# Side-chain swaps in a minibinder against a bacterial L,D-transpeptidase

Target L,D-transpeptidase: MATPISLAYQPTSADEKWIEVILSEQRVVAWEGAKAVMSFSASTGLSGTPTRVGQFRIYQKYLSTRMTGPDYNLPDVPHTMYYDGGYALHGAYWHNNFGQPMSRGCVNLSLENAEQLFTWAGPVIPQGSHQVTATKNNPGTLVVVHQ

Starting binder: MSRFERLLPEARRALRFLRAAVRHYEKSKNAEPLRSVLRYFERKLARLEATGDTSDPRFITYAKRAIAKAGYLAAKREGDPRGMRKYLREYRRA

Predicted starting complex, target first:
Amino acid sequence: MATPISLAYQPTSADEKWIEVILSEQRVVAWEGAKAVMSFSASTGLSGTPTRVGQFRIYQKYLSTRMTGPDYNLPDVPHTMYYDGGYALHGAYWHNNFGQPMSRGCVNLSLENAEQLFTWAGPVIPQGSHQVTATKNNPGTLVVVHQ
Amino acid sequence: MSRFERLLPEARRALRFLRAAVRHYEKSKNAEPLRSVLRYFERKLARLEATGDTSDPRFITYAKRAIAKAGYLAAKREGDPRGMRKYLREYRRA
Repeated sequence: MATPISLAYQPTSADEKWIEVILSEQRVVAWEGAKAVMSFSASTGLSGTPTRVGQFRIYQKYLSTRMTGPDYNLPDVPHTMYYDGGYALHGAYWHNNFGQPMSRGCVNLSLENAEQLFTWAGPVIPQGSHQVTATKNNPGTLVVVHQ
Repeated sequence: MSRFERLLPEARRALRFLRAAVRHYEKSKNAEPLRSVLRYFERKLARLEATGDTSDPRFITYAKRAIAKAGYLAAKREGDPRGMRKYLREYRRA
């Protein structure tokens, strides 16, 4: 019988949703317990602005939002999932280099892959709403970032 | 209430994303992000048409026009006059 795959995180149940961000592979994996249900190429932080490693939870989601920084102003960034003090997983319409580091620390996904992850991940956005903040009864999905 | 009625706000938000991408790259020389946006919305429109979800023809018209505009801009960036003529025709027909 095959040995179970070693996971970056030990889920608390077979139903627990969690997101794995693998910086060395430039890949995002969506898990339900120990089962990978989606896997995407991604673009994470450049070496000068690395994506922070650790365990986080999505605390807020937006169907679209403006993202600004010292050298960028990006309107209508789609399917944004904030998990770490202004850092998010989100769709990126401004490049098509998924699989290579590109960002100032966020996790960039293609438009379609961001939509799929957004729909699957908690917190669940209420019908007709543009955004949602995680609560105890509507929790954010765990995000595990590692090399 | 029909499945389409529940999808209308999401469809309208998708059109906003397309228009934002077009505005972002209107003066840029790079066509590849526009082609990526174009492919995403072409697939999304194809899924709607394949399921028979055509109860709002104004959405279909607006989506086709937005796709044609993105295609025209990408063709222009690449110096592709055949593509420019194609997408201009598609825009006018939509």

All structures and changes in binding were computed predictions, not laboratory measurements.

## The two binder helices and the target's Y93–N96 loop

Round 1 tested Y25→M in helix 1, and predicted affinity decreased relative to the template (the best design so far). Y25 had no consistent target contact, yet the methionine variant could not be placed reliably. The contacts did not explain the loss.

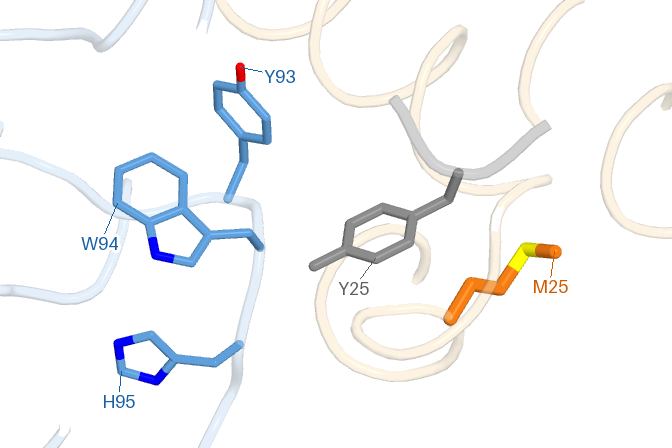
Y25→M overlaid on the earlier pose near target Y93, W94 and H95, with the old side chain gray, the new one orange and target residues blue. Throughout, dashed lines are the polar contacts of just the one model drawn; only those that persist from model to model count as bonds in the text.

In round 2, R47→K in helix 2 was predicted to be neutral, and the template was retained. Lysine kept the positive charge but lost arginine's salt bridge to target E112, suggesting that this pairing contributed little.

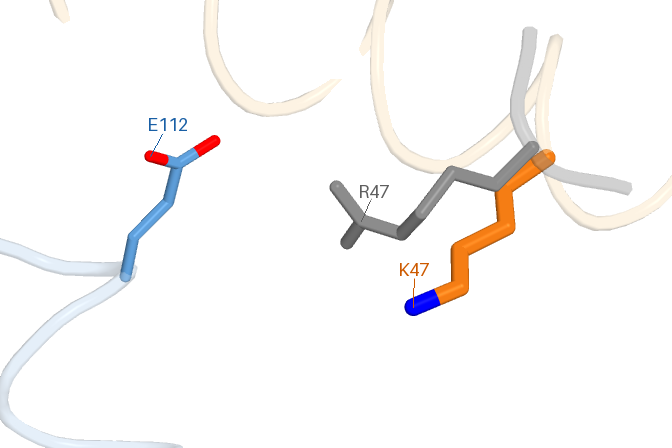
R47→K with target E112.

Round 3 combined E32→K and S36→A in helix 2, and the modelled interaction became much stronger. Both original residues had hydrogen-bonded to target N96, whereas K32 made no lasting contact and A36 only grazed it. Binder F17 and Y25 now rested against target Y93, and Y25 hydrogen-bonded to the loop's backbone. Giving up the N96 bonds may have let helix 1 settle more favorably, though neither swap could be credited alone. The pair entered the template.

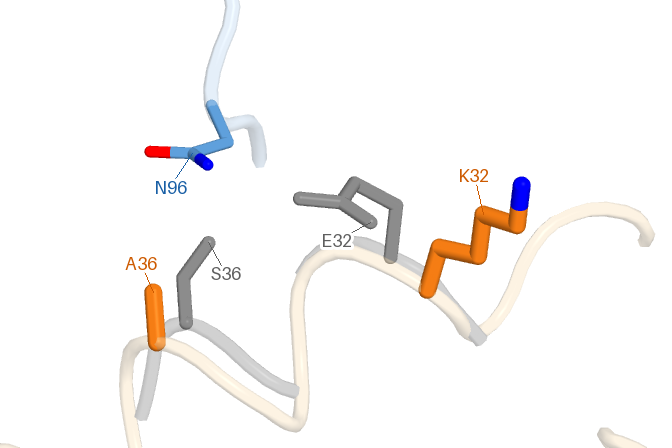
S36→A and E32→K with target N96.

## Helix 1 and its neighbors in helix 2

Round 4 paired R16→Y with Y25→E in helix 1, and the predicted effect was strongly negative. R16 had formed a salt bridge with target D76, while Y25 had lain against target Y93 and W94 and bonded to the backbone of Y93–H95. The swaps removed both a complementary charge and a well-placed ring, and no reliable binding mode emerged.

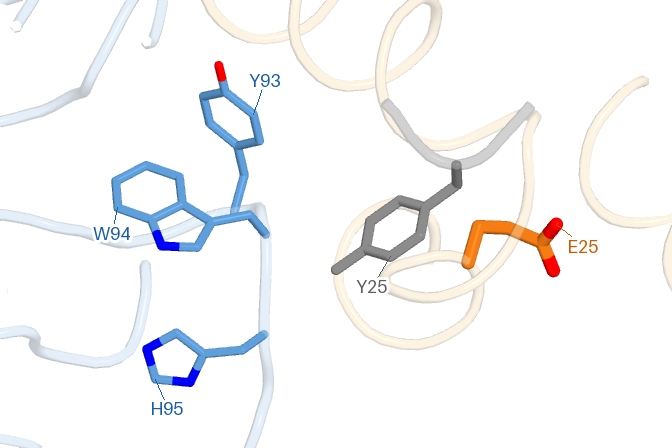
Y25→E overlaid on the earlier pose beside target Y93, W94 and H95.

R13→M and A20→K, both in helix 1, were together predicted to weaken binding greatly in round 5. R13 had contacted target L63 and H130, and A20 had sat against target P75 and D76. A long lysine may not have fitted there, but the variant's placement was uncertain and the two effects could not be separated.

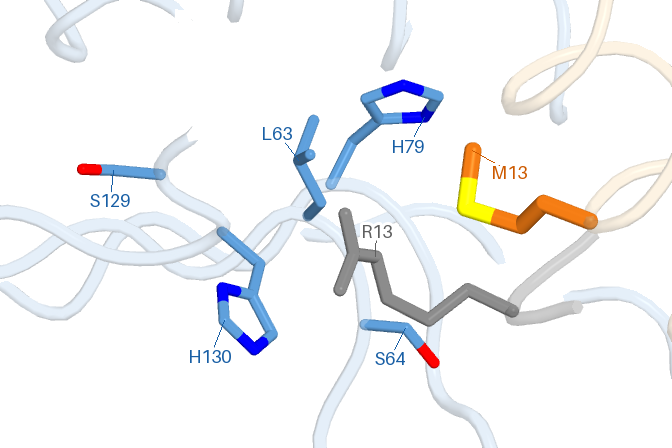
R13→M with target L63, S64, H79, S129 and H130.

In round 6, A36→V in helix 2 sharply decreased predicted affinity. Valine pressed against target N96, which alanine had only brushed, while binder F17 and Y25 lost their packing with target Y93. The branched side chain may have wedged the binder away from a better fit.

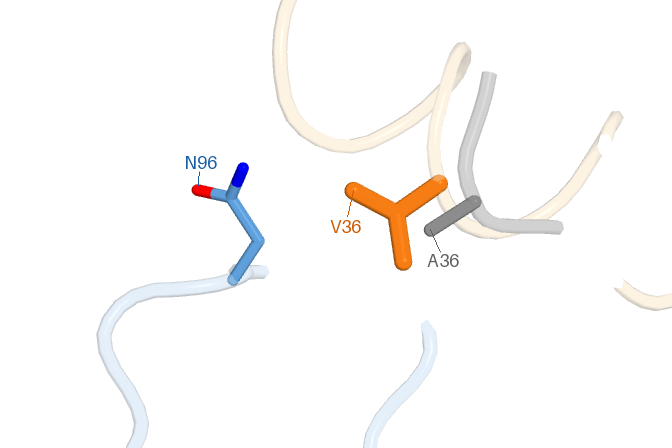
A36→V with target N96.

Round 7 introduced A20→D in helix 1, which was predicted to be highly deleterious. Aspartate kept alanine's contacts with target P75 and D76 but put a negative charge beside the acidic D76, making repulsion a likely cause. Binder Y25 also lost its hydrogen bond to the target H95 backbone.

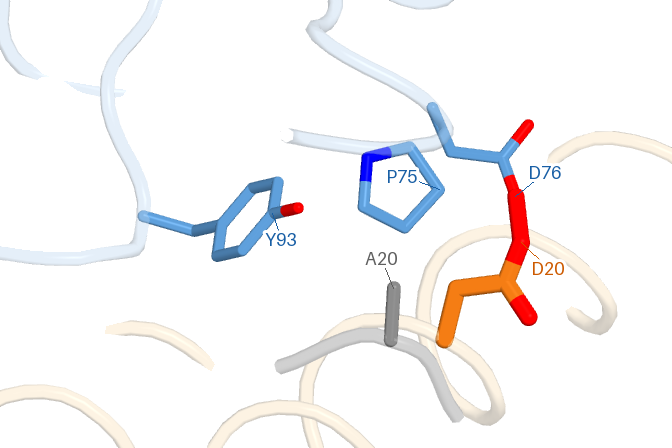
A20→D with target P75, D76 and Y93.

With R47→N in round 8, predicted affinity was essentially unchanged, and the template stayed as it was. In this background the helix 2 arginine only skimmed target E115, so the shorter, uncharged asparagine, which made no regular contact, had little to lose.

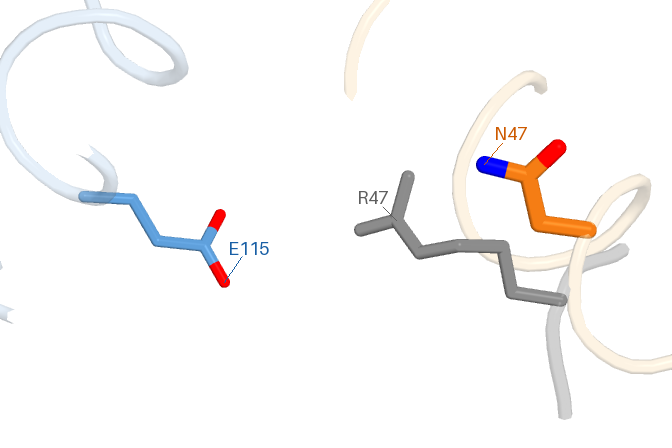
R47→N with target E115.

## Around target Y93 and W94

Round 9 revisited Y25→M on the current template, and the modelled interaction became much weaker. Y25 now lay against target Y93 and W94 and hydrogen-bonded to the loop's backbone. Methionine is hydrophobic but has neither ring nor hydroxyl, which may explain why the variant could not be positioned with confidence.

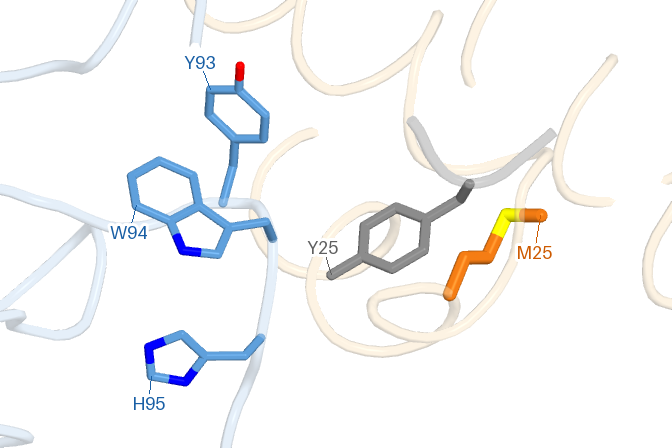
Y25→M overlaid on the earlier pose beside target Y93, W94 and H95.

The predicted effect of H24→Y in helix 1, tested in round 10, was large and negative. Tyrosine retained histidine's contacts with target Y93 and W94 and also reached target L74. The added contact did not account for the decline, although the larger ring may have been a poorer fit.

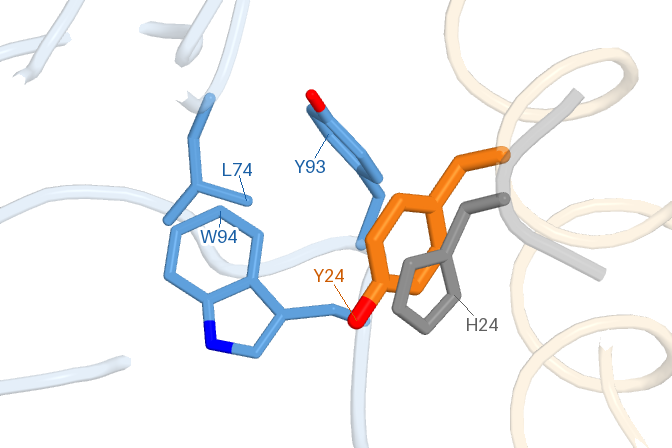
H24→Y with target L74, Y93 and W94.

In round 11, P33→L in helix 2 was predicted to weaken binding substantially. Proline had touched target H95, whereas leucine spread across Y93–N96. Binder Y25 lost its packing with Y93 and its bonds to the Y93 and W94 backbone, suggesting that the bulkier residue crowded the loop.

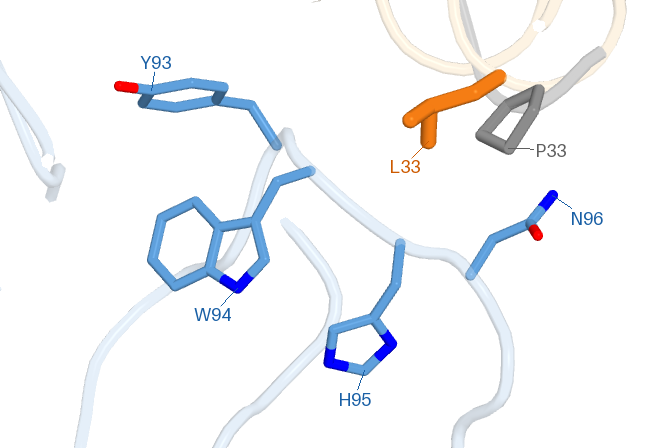
P33→L with target Y93, W94, H95 and N96.

Predicted affinity fell steeply with Y25→N in round 12, and the model found no dependable binding mode. Asparagine can form hydrogen bonds but was probably too short to reproduce tyrosine's backbone bonds and packing at the target's Y93–H95 segment. As with methionine, supplying part of tyrosine's chemistry appeared insufficient.

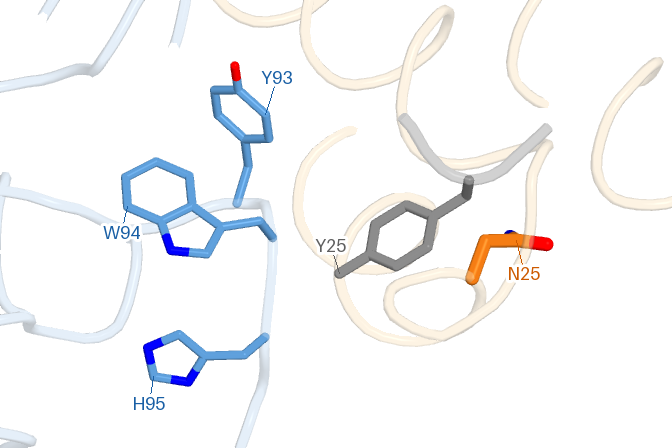
Y25→N overlaid on the earlier pose beside target Y93, W94 and H95.

Round 13 combined R16→Q and H24→K in helix 1, with a strongly negative predicted effect. Glutamine lacked the charge for R16's salt bridge to target D76, and lysine lacked the ring that H24 had laid against target Y93 and W94. Either loss could have mattered, and the variant's placement was unreliable.

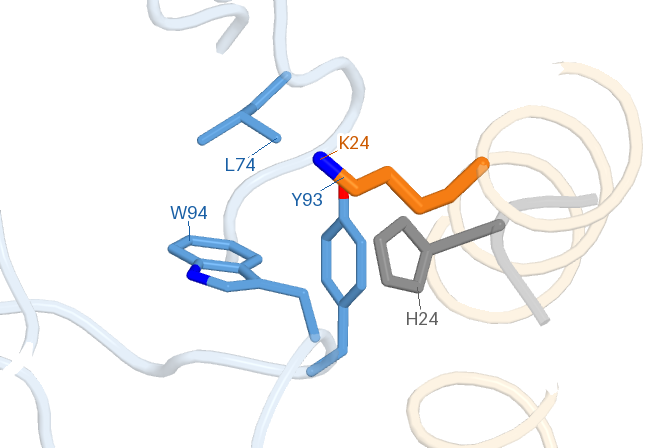
H24→K with target L74, Y93 and W94.

In round 14, P33→A was predicted to be beneficial and was carried forward. Alanine kept proline's contact with target H95 and added W94. Binder N30 gained a hydrogen bond to the W94 backbone and binder K32 met target N96, although Y25 lost its contacts with Y93. Taken with the leucine result, this suggested that a small residue let the target loop nestle against helix 2.

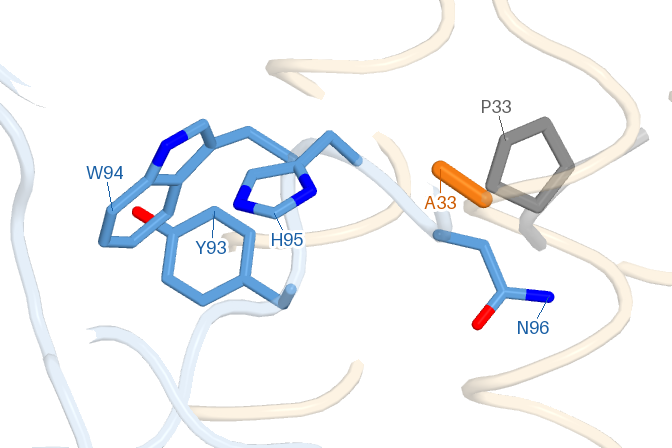
P33→A with target Y93, W94, H95 and N96.

Round 15 tested N30→Q in the loop between helices 1 and 2, and the modelled interaction weakened. Glutamine, longer by one methylene, lost the hydrogen bond to the target W94 backbone and made only glancing contact. The binder shifted, drawing its R13 off target L63 and S64 and its F17 off target P78. The bond seemed to require asparagine's shorter reach.

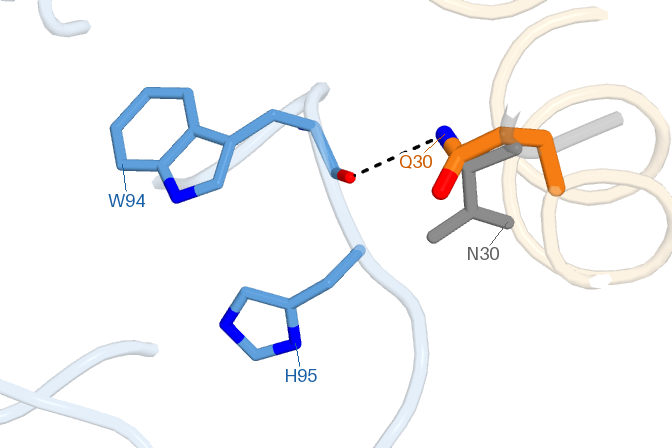
N30→Q with target W94 and H95.

## The far end of helix 2 and the start of helix 1

R47→N, repeated on the updated template in round 16, was predicted to be neutral and was not adopted. Here R47 had formed a salt bridge with target E112, and asparagine had no stable partner. As with lysine, losing that bridge seemed to cost little.

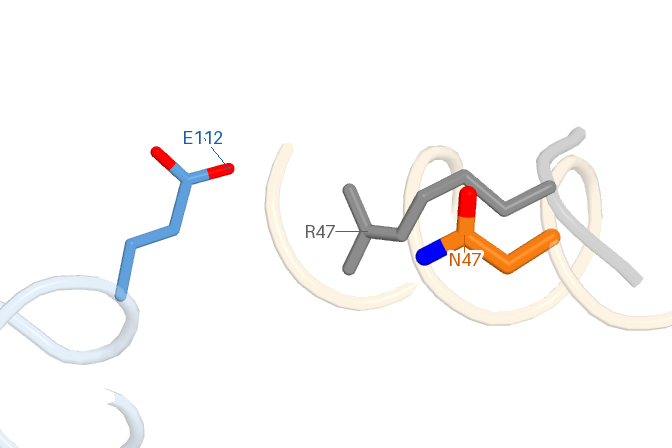
R47→N with target E112.

In round 17, A11→L in helix 1 was predicted to strengthen binding greatly and joined the template. Neither residue made sustained contact with the target. Binder R16 gained packing with target D76 and binder F17 with target S64, while F17 and H24 left target Y93. Leucine may have altered packing within the binder and so adjusted helix 1, but the contacts did not establish a cause.

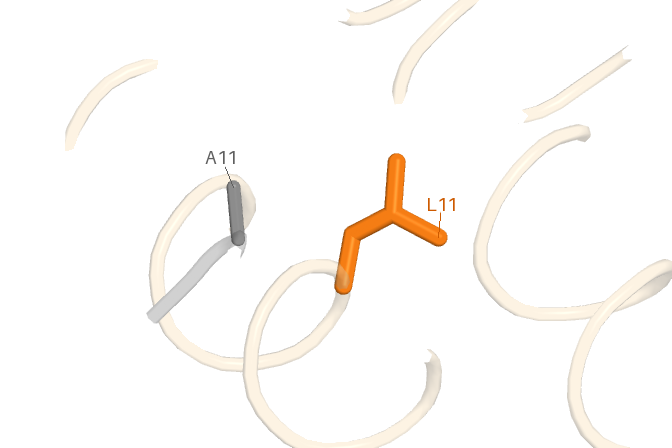
A11→L with the old binder overlaid on the new pose and no target residue close enough to be drawn.

## The complete interface

The best design carried A11→L, E32→K, P33→A and S36→A. Its interface was modelled with confidence, and its predicted binding was much stronger than that of the starting binder.

Final binder: MSRFERLLPELRRALRFLRAAVRHYEKSKNAKALRAVLRYFERKLARLEATGDTSDPRFITYAKRAIAKAGYLAAKREGDPRGMRKYLREYRRA

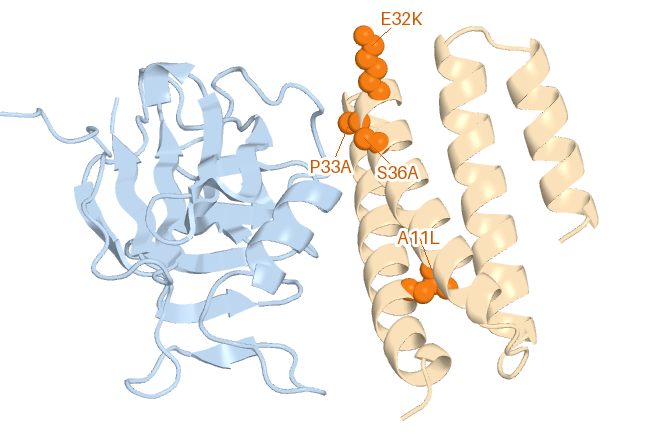
The final complex, with the target pale blue, the binder pale orange and side chains that differ from the start as orange spheres.

The predictions favored small residues facing the target's Y93–N96 loop: alanine at binder position 33, and A36 together with K32. They also favored H24 against target W94, A20 and A21 against target Y93, and L11 away from the interface. Y25 and N30 were preferred to every replacement tried, although neither kept a steady target contact in the final model.

The rest of the modelled interface combined nonpolar packing with complementary charge. Binder F17 lay against target P78 and L111, binder V37 against Y93 and L111, and binder Y40 against L111 while hydrogen-bonding to E115. Binder R13 rested on target L63, and binder R16, R43 and K44 formed salt bridges with target D76, E112 and E115, respectively. None of these binder residues was swapped alone, so their individual importance remained an inference.

The predictions disfavored bulk at binder positions 33 and 36, tyrosine at 24, a longer amide at 30 and negative charge at 20 near target D76, while position 47 tolerated both lysine and asparagine. Overall, they favored a close fit to the target's loop over larger side chains that touched more of it.